# Fitting a helical minibinder to NusB

How can a small protein cover exposed aromatic and aliphatic side chains while also satisfying the amides and charges scattered among them? That is the problem posed by this largely helical site on the transcription antitermination protein NusB, from a gammaproteobacterium.

Target sequence: MAKFSAARNKSRRFLVQALYQAQMAEVEFSELISLFQEDHNMKRADLTFFREVIEGINDNYSSLVNSIEEIGHRPFSESDPIERGILLIGSFELNYKGDIPYKVTINECVELAKYFGASGSFKYINSVLDSLSKTLRPGEYAAR

Starting binder, 64 residues: DLKEKVKALLKEVPDDENGQRFARFFARIVRKLDDDDDDEDKEEMLRWLYRVALHLAERRRRRQ

Folding the sequences together gives this model.
């Protein structure tokens, strides 16, 4: 668990980078996957998790954005690109990675926001993902 | 070094909303790299920042 968690957390860091590049430079997801797979540091990460999440975000983009906008206090398009990427990662995990406890997803996304985001971004990330967890993980959330 | 290459490339990045966002993001990340990351992670991050800057600069050239 701990070993896989460290590699998975490295993958989440790379996912923030890839999603930022997609938004800022309009690079296709397939091109981003190729670029990151060639990166030396991906050998220290969980490549399977990286591919699954970025492909899943690509395949479910509109649905993930809609869920975030129903909860969030801001239009998704007006949020900072770092916040947008982290919310997509978190929303995808909550929807499709049921093997990851929702509190783990929130904690790791908050840590990403503390590292990559502006001051205070982590509070918004926490608020949105907690609210999404109430809807998407009702059994787990009730047992908290 | 890559940090100086990214700074130089920022002059080629369009002065639009995304270019301004990138410049602020770059400044924020560079401060964290000096404090927290090991040398391998720092180099990987700087290579990535260079790629982003290059892509942004290339988009400007195509529009001219």
């Amino acid at each position: 668990m701990a070993k896989f968690s460290a590699a998975r957390n490295k993958s989440r860091r790379f996912l923030v980078q890839a999603l930022y590049q997609a938004q800022m430079a309009e690079v296709e997801f397939s091109e981003l996957i190729s670029l990151f797979q060639e990166d030396h540091n991906m050998k220290r990460a969980d490549l399977t998790f990286f591919r699954e999440v970025i492909e899943g975000i690509n395949d479910n983009y509109s649905s993930l954005v809609n869920s975030i906008e129903e909860i969030g206090h801001r239009p998704f398009s007006e949020s900072d690109p770092i916040e947008r990427g982290i919310l997509l990662i978190g929303s995808f995990e909550l929807n499709y990675k049921g093997d990851i406890p929702y509190k783990v997803t929130i904690n790791e996304c908050v840590e990403l926001a503390k590292y990559f985001g502006a001051s205070g971004s982590f509070k918004y990330i926490n608020s949105v993902l907690d609210s999404l967890s109430k809807t998407l993980r009702p059994g787990e959330y009730a047992a908290r | 070094d890559l940090k100086e290459k990214v700074k130089a490339l920022l002059k080629e990045v369009p002065d639009d909303e995304n270019g301004q966002r990138f410049a602020r993001f770059f400044a924020r990340i560079v401060r964290k790299l000096d404090d927290d990351d090991d040398d391998e992670d720092k180099e990987e991050m700087l290579r990535w920042l260079y790629r982003v800057a290059l892509h942004l600069a290339e988009r400007r050239r195509r529009r001219q």

Every structure and binding effect here is a model's plausible guess, not a measurement. Each mutant is compared with the template, the best design so far, which stays in place unless a replacement is stated. Residues belong to the binder unless labelled as the target's.

## 1. Asp41 to Pro, Arg47 to Phe, Leu56 to Arg

In helix 3, Asp41 pairs with target Lys10 and Arg44, Arg47 pairs with target Asp39, and Leu56 grazes target Met24 and Ala25. In a word, the prediction is neutral. Those salt bridges vanish, but Arg56 packs against both its neighbours and hydrogen-bonds to the backbone of target Met24, perhaps compensating.

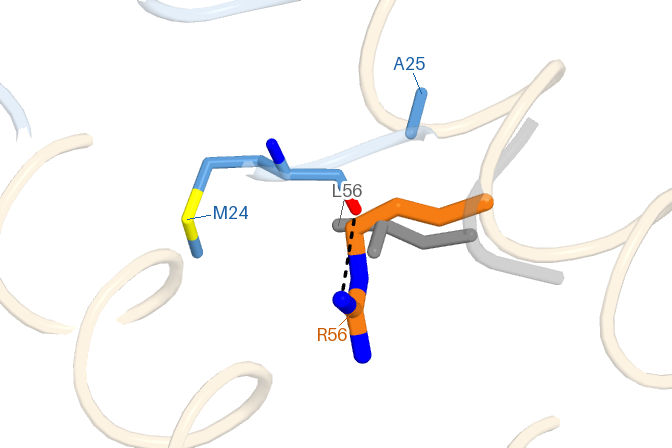
Leu56 to Arg beside target Met24 and Ala25, with the old side chain gray, the new one orange and target residues blue. Dashes in these pictures mark polar contacts in a single prediction; the text counts only contacts that most of the models share.

## 2. Phe25 to Trp, Arg28 to Asn

In helix 2, Phe25 rests on target Tyr20, Ile82 and Phe116, while Arg28 hydrogen-bonds to the backbone of target Phe116 and Gly117. The binding outlook is likely negative. Trp25 keeps the packing and adds a backbone hydrogen bond, but Asn28 hardly reaches the target, making the lost arginine the likelier cause.

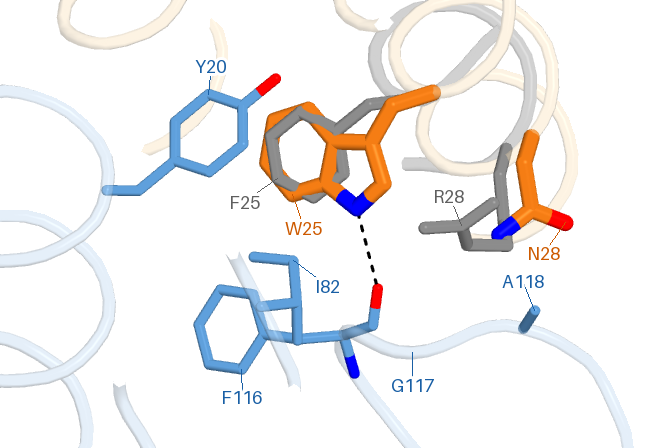
Phe25 to Trp and Arg28 to Asn, with target Tyr20, Ile82, Phe116, Gly117 and Ala118.

## 3. Phe22 to Val, Met45 to Glu

Phe22 in helix 2 leans on target Tyr20; Met45 in helix 3 lies against target Gln17, Tyr115 and Phe116. The computed verdict is a greatly impaired binder. Val22 touches target Met24 instead, and Glu45 bonds to target Arg13 and Tyr115 but leaves Phe116. The polar gains probably cannot repay the lost hydrophobic packing.

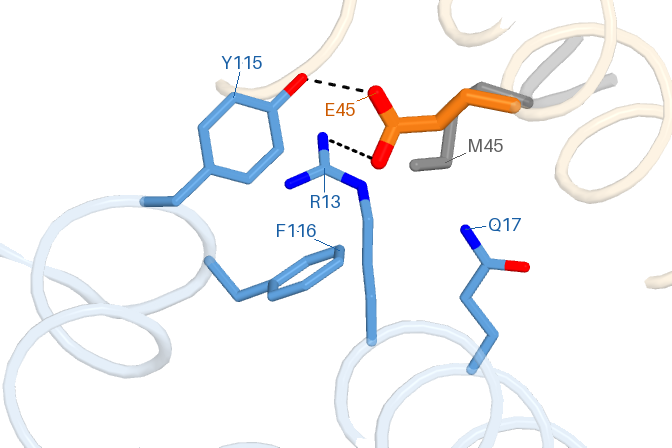
Met45 to Glu, with target Arg13, Gln17, Tyr115 and Phe116.

## 4. Glu44 to Asp, Leu56 to Pro, Arg59 to Phe

Along helix 3, Glu44 hydrogen-bonds to target Gln17, Leu56 grazes target Met24, and Arg59 pairs with target Glu26. The forecast, in a word, is worse. The shorter Asp44 bonds to target His40 instead, Pro56 loses contact, and Phe59 cannot form a salt bridge. Proline may also distort the helix.

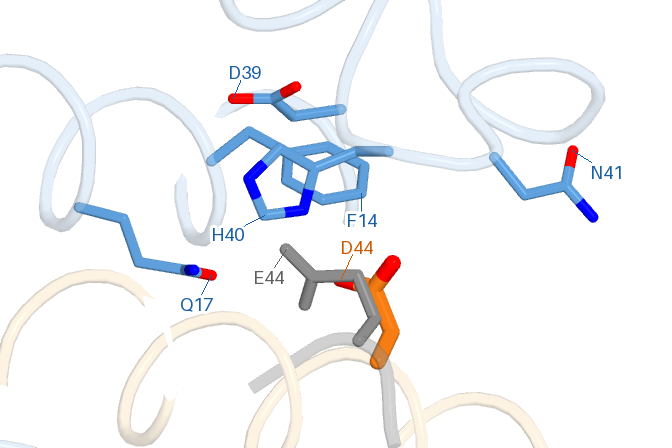
Glu44 to Asp, with target Phe14, Gln17, Asp39, His40 and Asn41.

## 5. Arg21 to Ile, Asp41 to Glu

Arg21 in helix 2 touches target Pro81, near the like charge of target Arg84; Asp41 pairs with target Lys10 and Arg44. The predicted effect on binding is neutral. Ile21 removes the repulsion and adds target Met24, while Glu41 pairs with target Lys10 and Arg13. Arg47 loses its salt bridge, possibly offsetting any gain.

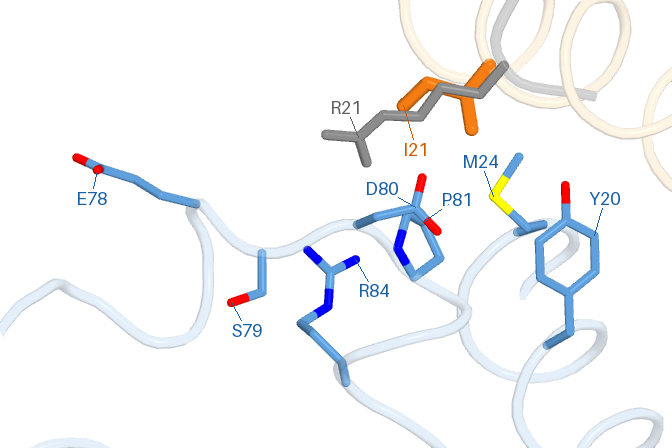
Arg21 to Ile, with target Met24, Pro81, Arg84 and their neighbours.

## 6. His55 to Gln

His55 in helix 3 hydrogen-bonds to target Gln21 and touches target Ala25 and Val27. The modelled verdict is an improved binder, and this becomes the template. Gln55 keeps the target Gln21 and Ala25 contacts, while Glu44 and Trp48 now reach target His40. A flexible amide may let the helix settle better, with Glu44 clear of target Asp39.

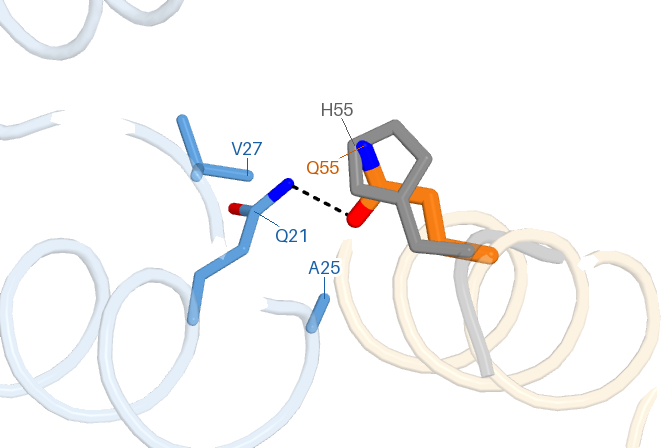
His55 to Gln, with target Gln21, Ala25 and Val27.

## 7. Arg59 to Lys

Arg59 pairs with target Glu26, touches target Ala25 and bonds to the backbone of target Met24. One word covers the prediction: neutral. Lys59 keeps only the salt bridge, suggesting that charge is what counts here.

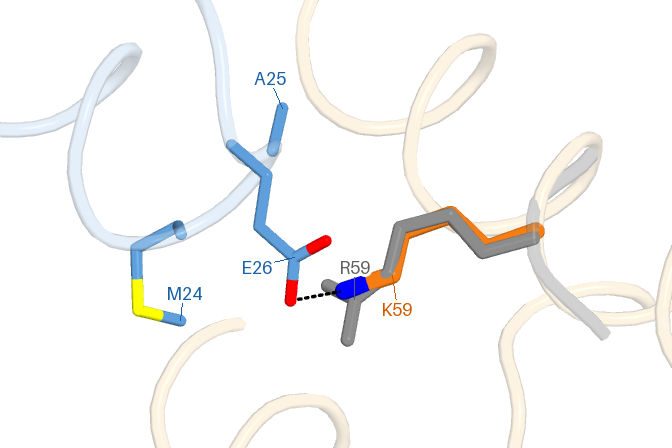
Arg59 to Lys, with target Met24, Ala25 and Glu26.

## 8. Phe25 to Asn, Leu56 to Met

Phe25 covers target Tyr20, Ile82 and Phe116, whereas Leu56 only brushes target Met24. The binding outlook is likely positive, and both changes enter the template. Asn25 hydrogen-bonds to target Tyr20 and Asp80, and Met56 packs on target Met24 and Ala25. Satisfying polar groups and extending hydrophobic reach could each help; their shares are unknown.

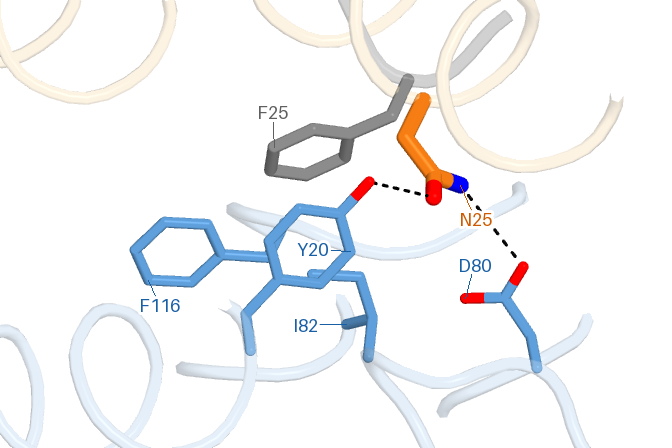
Phe25 to Asn, with target Tyr20, Asp80, Ile82 and Phe116.

## 9. Phe22 to Pro, Glu44 to Val, Arg59 to Lys

Phe22 contacts target Tyr20, Glu44 hydrogen-bonds to target Gln17 and His40, and Arg59 pairs with target Glu26. The computed verdict is a severely impaired binder. Pro22 shifts to target Met24, Val44 trades its bonds for contact with target Phe14, and Lys59 keeps the salt bridge. Since lysine alone was tolerated, suspicion falls on the other two.

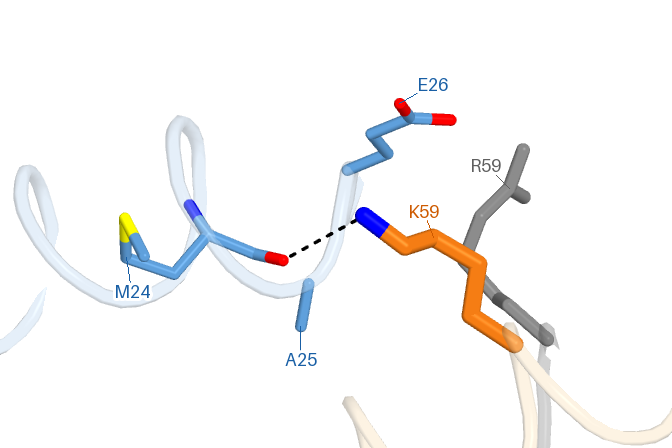
Arg59 to Lys, with target Met24, Ala25 and Glu26.

## 10. Leu33 to Gln

Leu33 in helix 2 just skims target Tyr115. The prediction, in a word, is neutral. Gln33 makes no lasting contact, so that light touch seems dispensable.

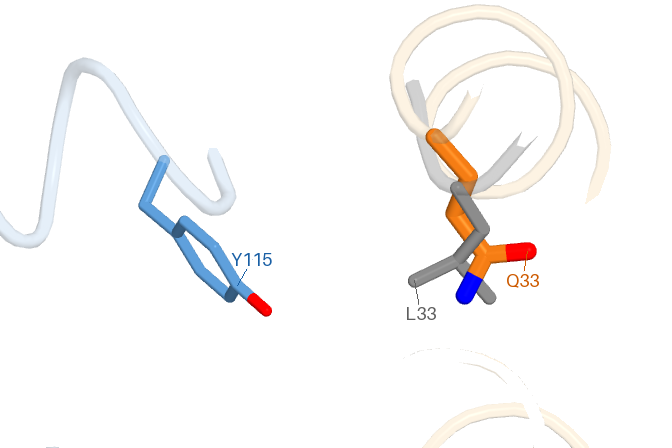
Leu33 to Gln, with target Tyr115.

## 11. Met45 to Trp, Arg51 to His

In helix 3, Met45 lies against target Arg13 and Phe116, and Arg51 pairs with target Asp39. The outlook for binding is likely negative. Trp45 engages target Tyr115 and Phe116, but Asp37 loses target Tyr115, and His51 forms no salt bridge. Either crowding or the missing charge could be responsible.

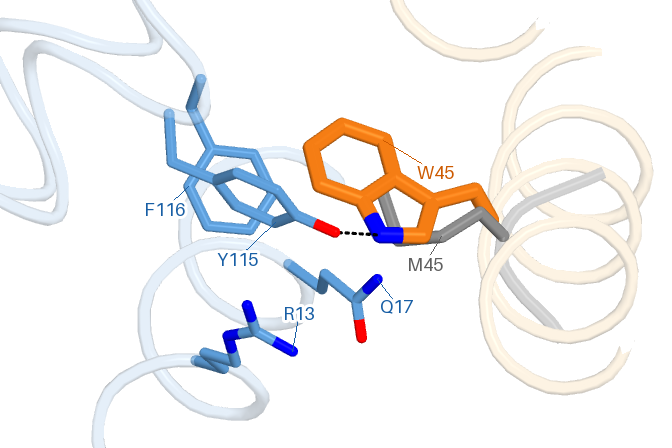
Met45 to Trp, with target Arg13, Gln17, Tyr115 and Phe116.

## 12. Asp37 to Tyr, Met45 to Ser, Met56 to Asn

The loop residue Asp37 hydrogen-bonds to target Tyr115. Met45 touches target Arg13 and Phe116, and Met56 touches target Met24 and Ala25. The modelled verdict is a much weaker binder. Tyr37 stays on target Tyr115, but Ser45 scarcely reaches the target and Asn56 keeps only a backbone hydrogen bond. Losing both methionines' packing is the probable cost.

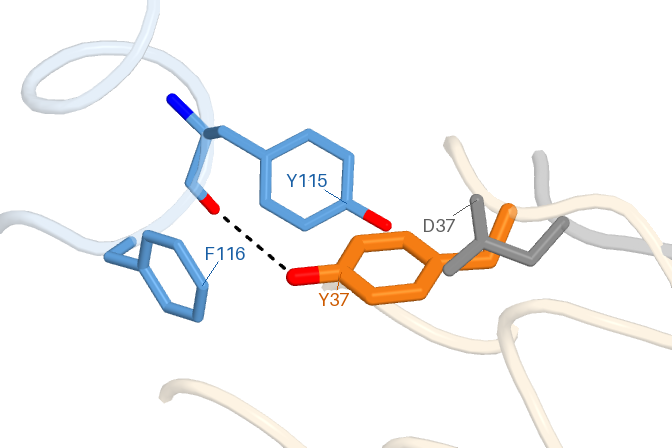
Asp37 to Tyr, with target Tyr115 and Phe116.

## 13. Leu2 to Tyr, Asp36 to Ser, Asp41 to Glu

Leu2 in helix 1 and Asp36 in the loop have no lasting target contacts; Asp41 pairs with target Lys10 and Arg13. Summed up in a word, the forecast is better, and all three changes join the template. Glu41 keeps target Arg13 and takes over the hydrogen bond to target Tyr115 from Asp37. Its reach may help, but it was part of neutral mutant 5, so the non-contacting Tyr2 and Ser36 may matter too.

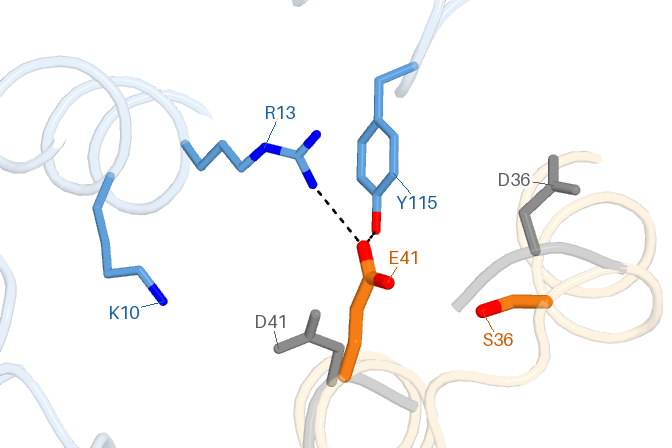
Asp41 to Glu and Asp36 to Ser, with target Lys10, Arg13 and Tyr115.

## 14. Lys5 to Gly, Ile29 to Met, Arg59 to Lys

Lys5 in helix 1 is off the interface, Ile29 in helix 2 grazes target Phe116, and Arg59 pairs with target Glu26. The binding outlook is likely neutral. Gly5 touches no target residue, Met29 reaches target Ile82, and Lys59 preserves the salt bridge, so the main contacts apparently survive.

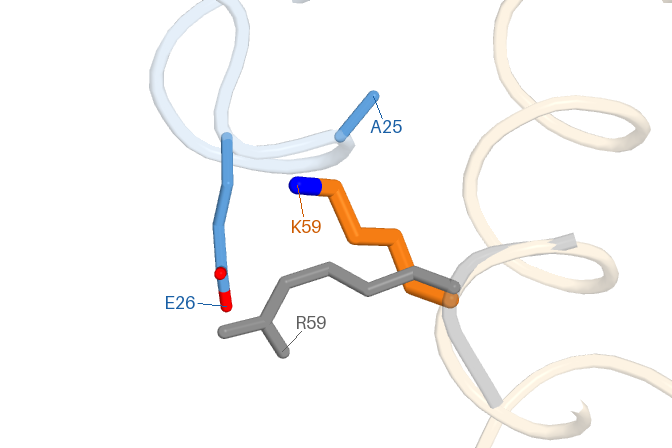
Arg59 to Lys, with target Ala25 and Glu26.

## 15. Ile29 to Met, Leu46 to Phe

Ile29 brushes target Phe116, while Leu46 in helix 3 has no lasting target contact. The computed verdict is an equivalent binder. Phe46 stays off the target and Met29 packs on target Tyr115 and Phe116. Arg21 and Lys32 each lose a bond to the target backbone, perhaps cancelling the gain.

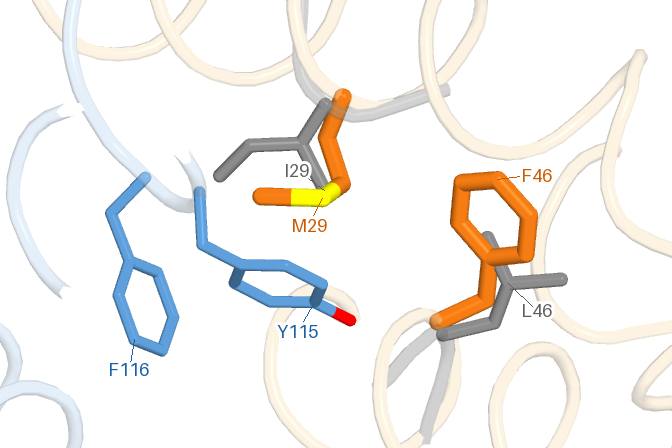
Ile29 to Met and Leu46 to Phe, with target Tyr115 and Phe116.

## 16. Leu33 to Ala

Leu33 lightly touches target Tyr115. In a word, the prediction is worse. Ala33 loses that touch, but so did the tolerated glutamine, so contacts do not explain the result. A longer side chain may support the binder's own fold.

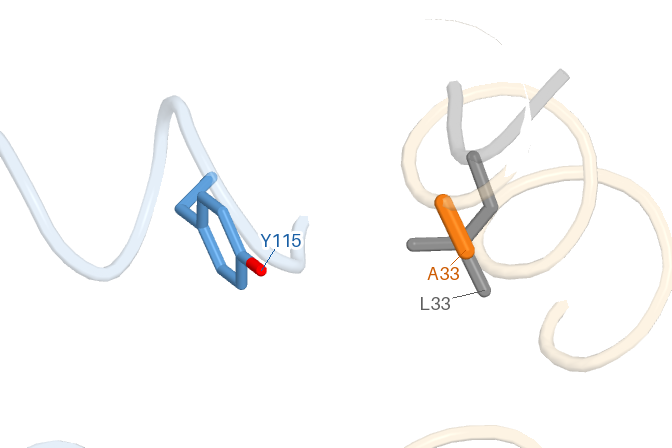
Leu33 to Ala, with target Tyr115.

## 17. Glu41 to Leu, Glu44 to Pro, Met45 to Phe

Glu41 bonds to target Arg13 and Tyr115, Glu44 bonds to target Gln17 and His40, and Met45 packs on target Tyr115 and Phe116. The binding outlook is likely very negative. Leu41 and Phe45 retain packing, but both glutamates' polar bonds disappear, and Pro44 may disrupt helix 3.

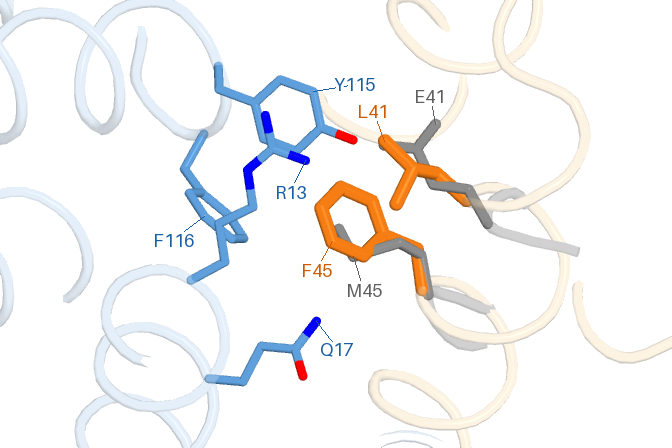
Met45 to Phe and Glu41 to Leu, with target Arg13, Gln17, Tyr115 and Phe116.

## What the predictions favor

Mutant 13 is the best design, predicted to bind far better than the start, with a confidently modelled interface. It carries Tyr2, Asn25, Ser36, Glu41, Gln55 and Met56.

Final sequence: DYKEKVKALLKEVPDDENGQRFARNFARIVRKLDDSDDDEEKEEMLRWLYRVALQMAERRRRRQ

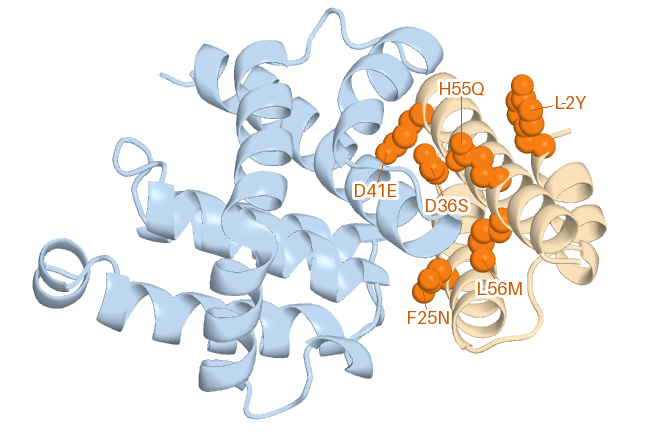
The final complex, with the target pale blue, the binder pale orange and side chains that differ from the start as orange spheres.

The predictions favor hydrophobic packing from helices 2 and 3: Phe22 and the untested Trp48 on target Tyr20, Met45 on target Tyr115 and Phe116, and Met56 on target Met24 and Ala25.

Around these, they favor matched polar groups: amides at 25 and 55 for target Asp80 and Gln21, glutamate at 41 for target Arg13, and glutamate at 44 for target Gln17 and His40. Arginines at 28 and 51 meet the target's Gly117 loop and Asp39, and either arginine or lysine at 59 suits target Glu26.

The predictions discourage alanine at 33, proline at 22, 44 or 56, and replacing Phe22, Glu44 or Met45. Apart from the alanine, these warnings come from combined changes, so the blame on any single residue remains an inference.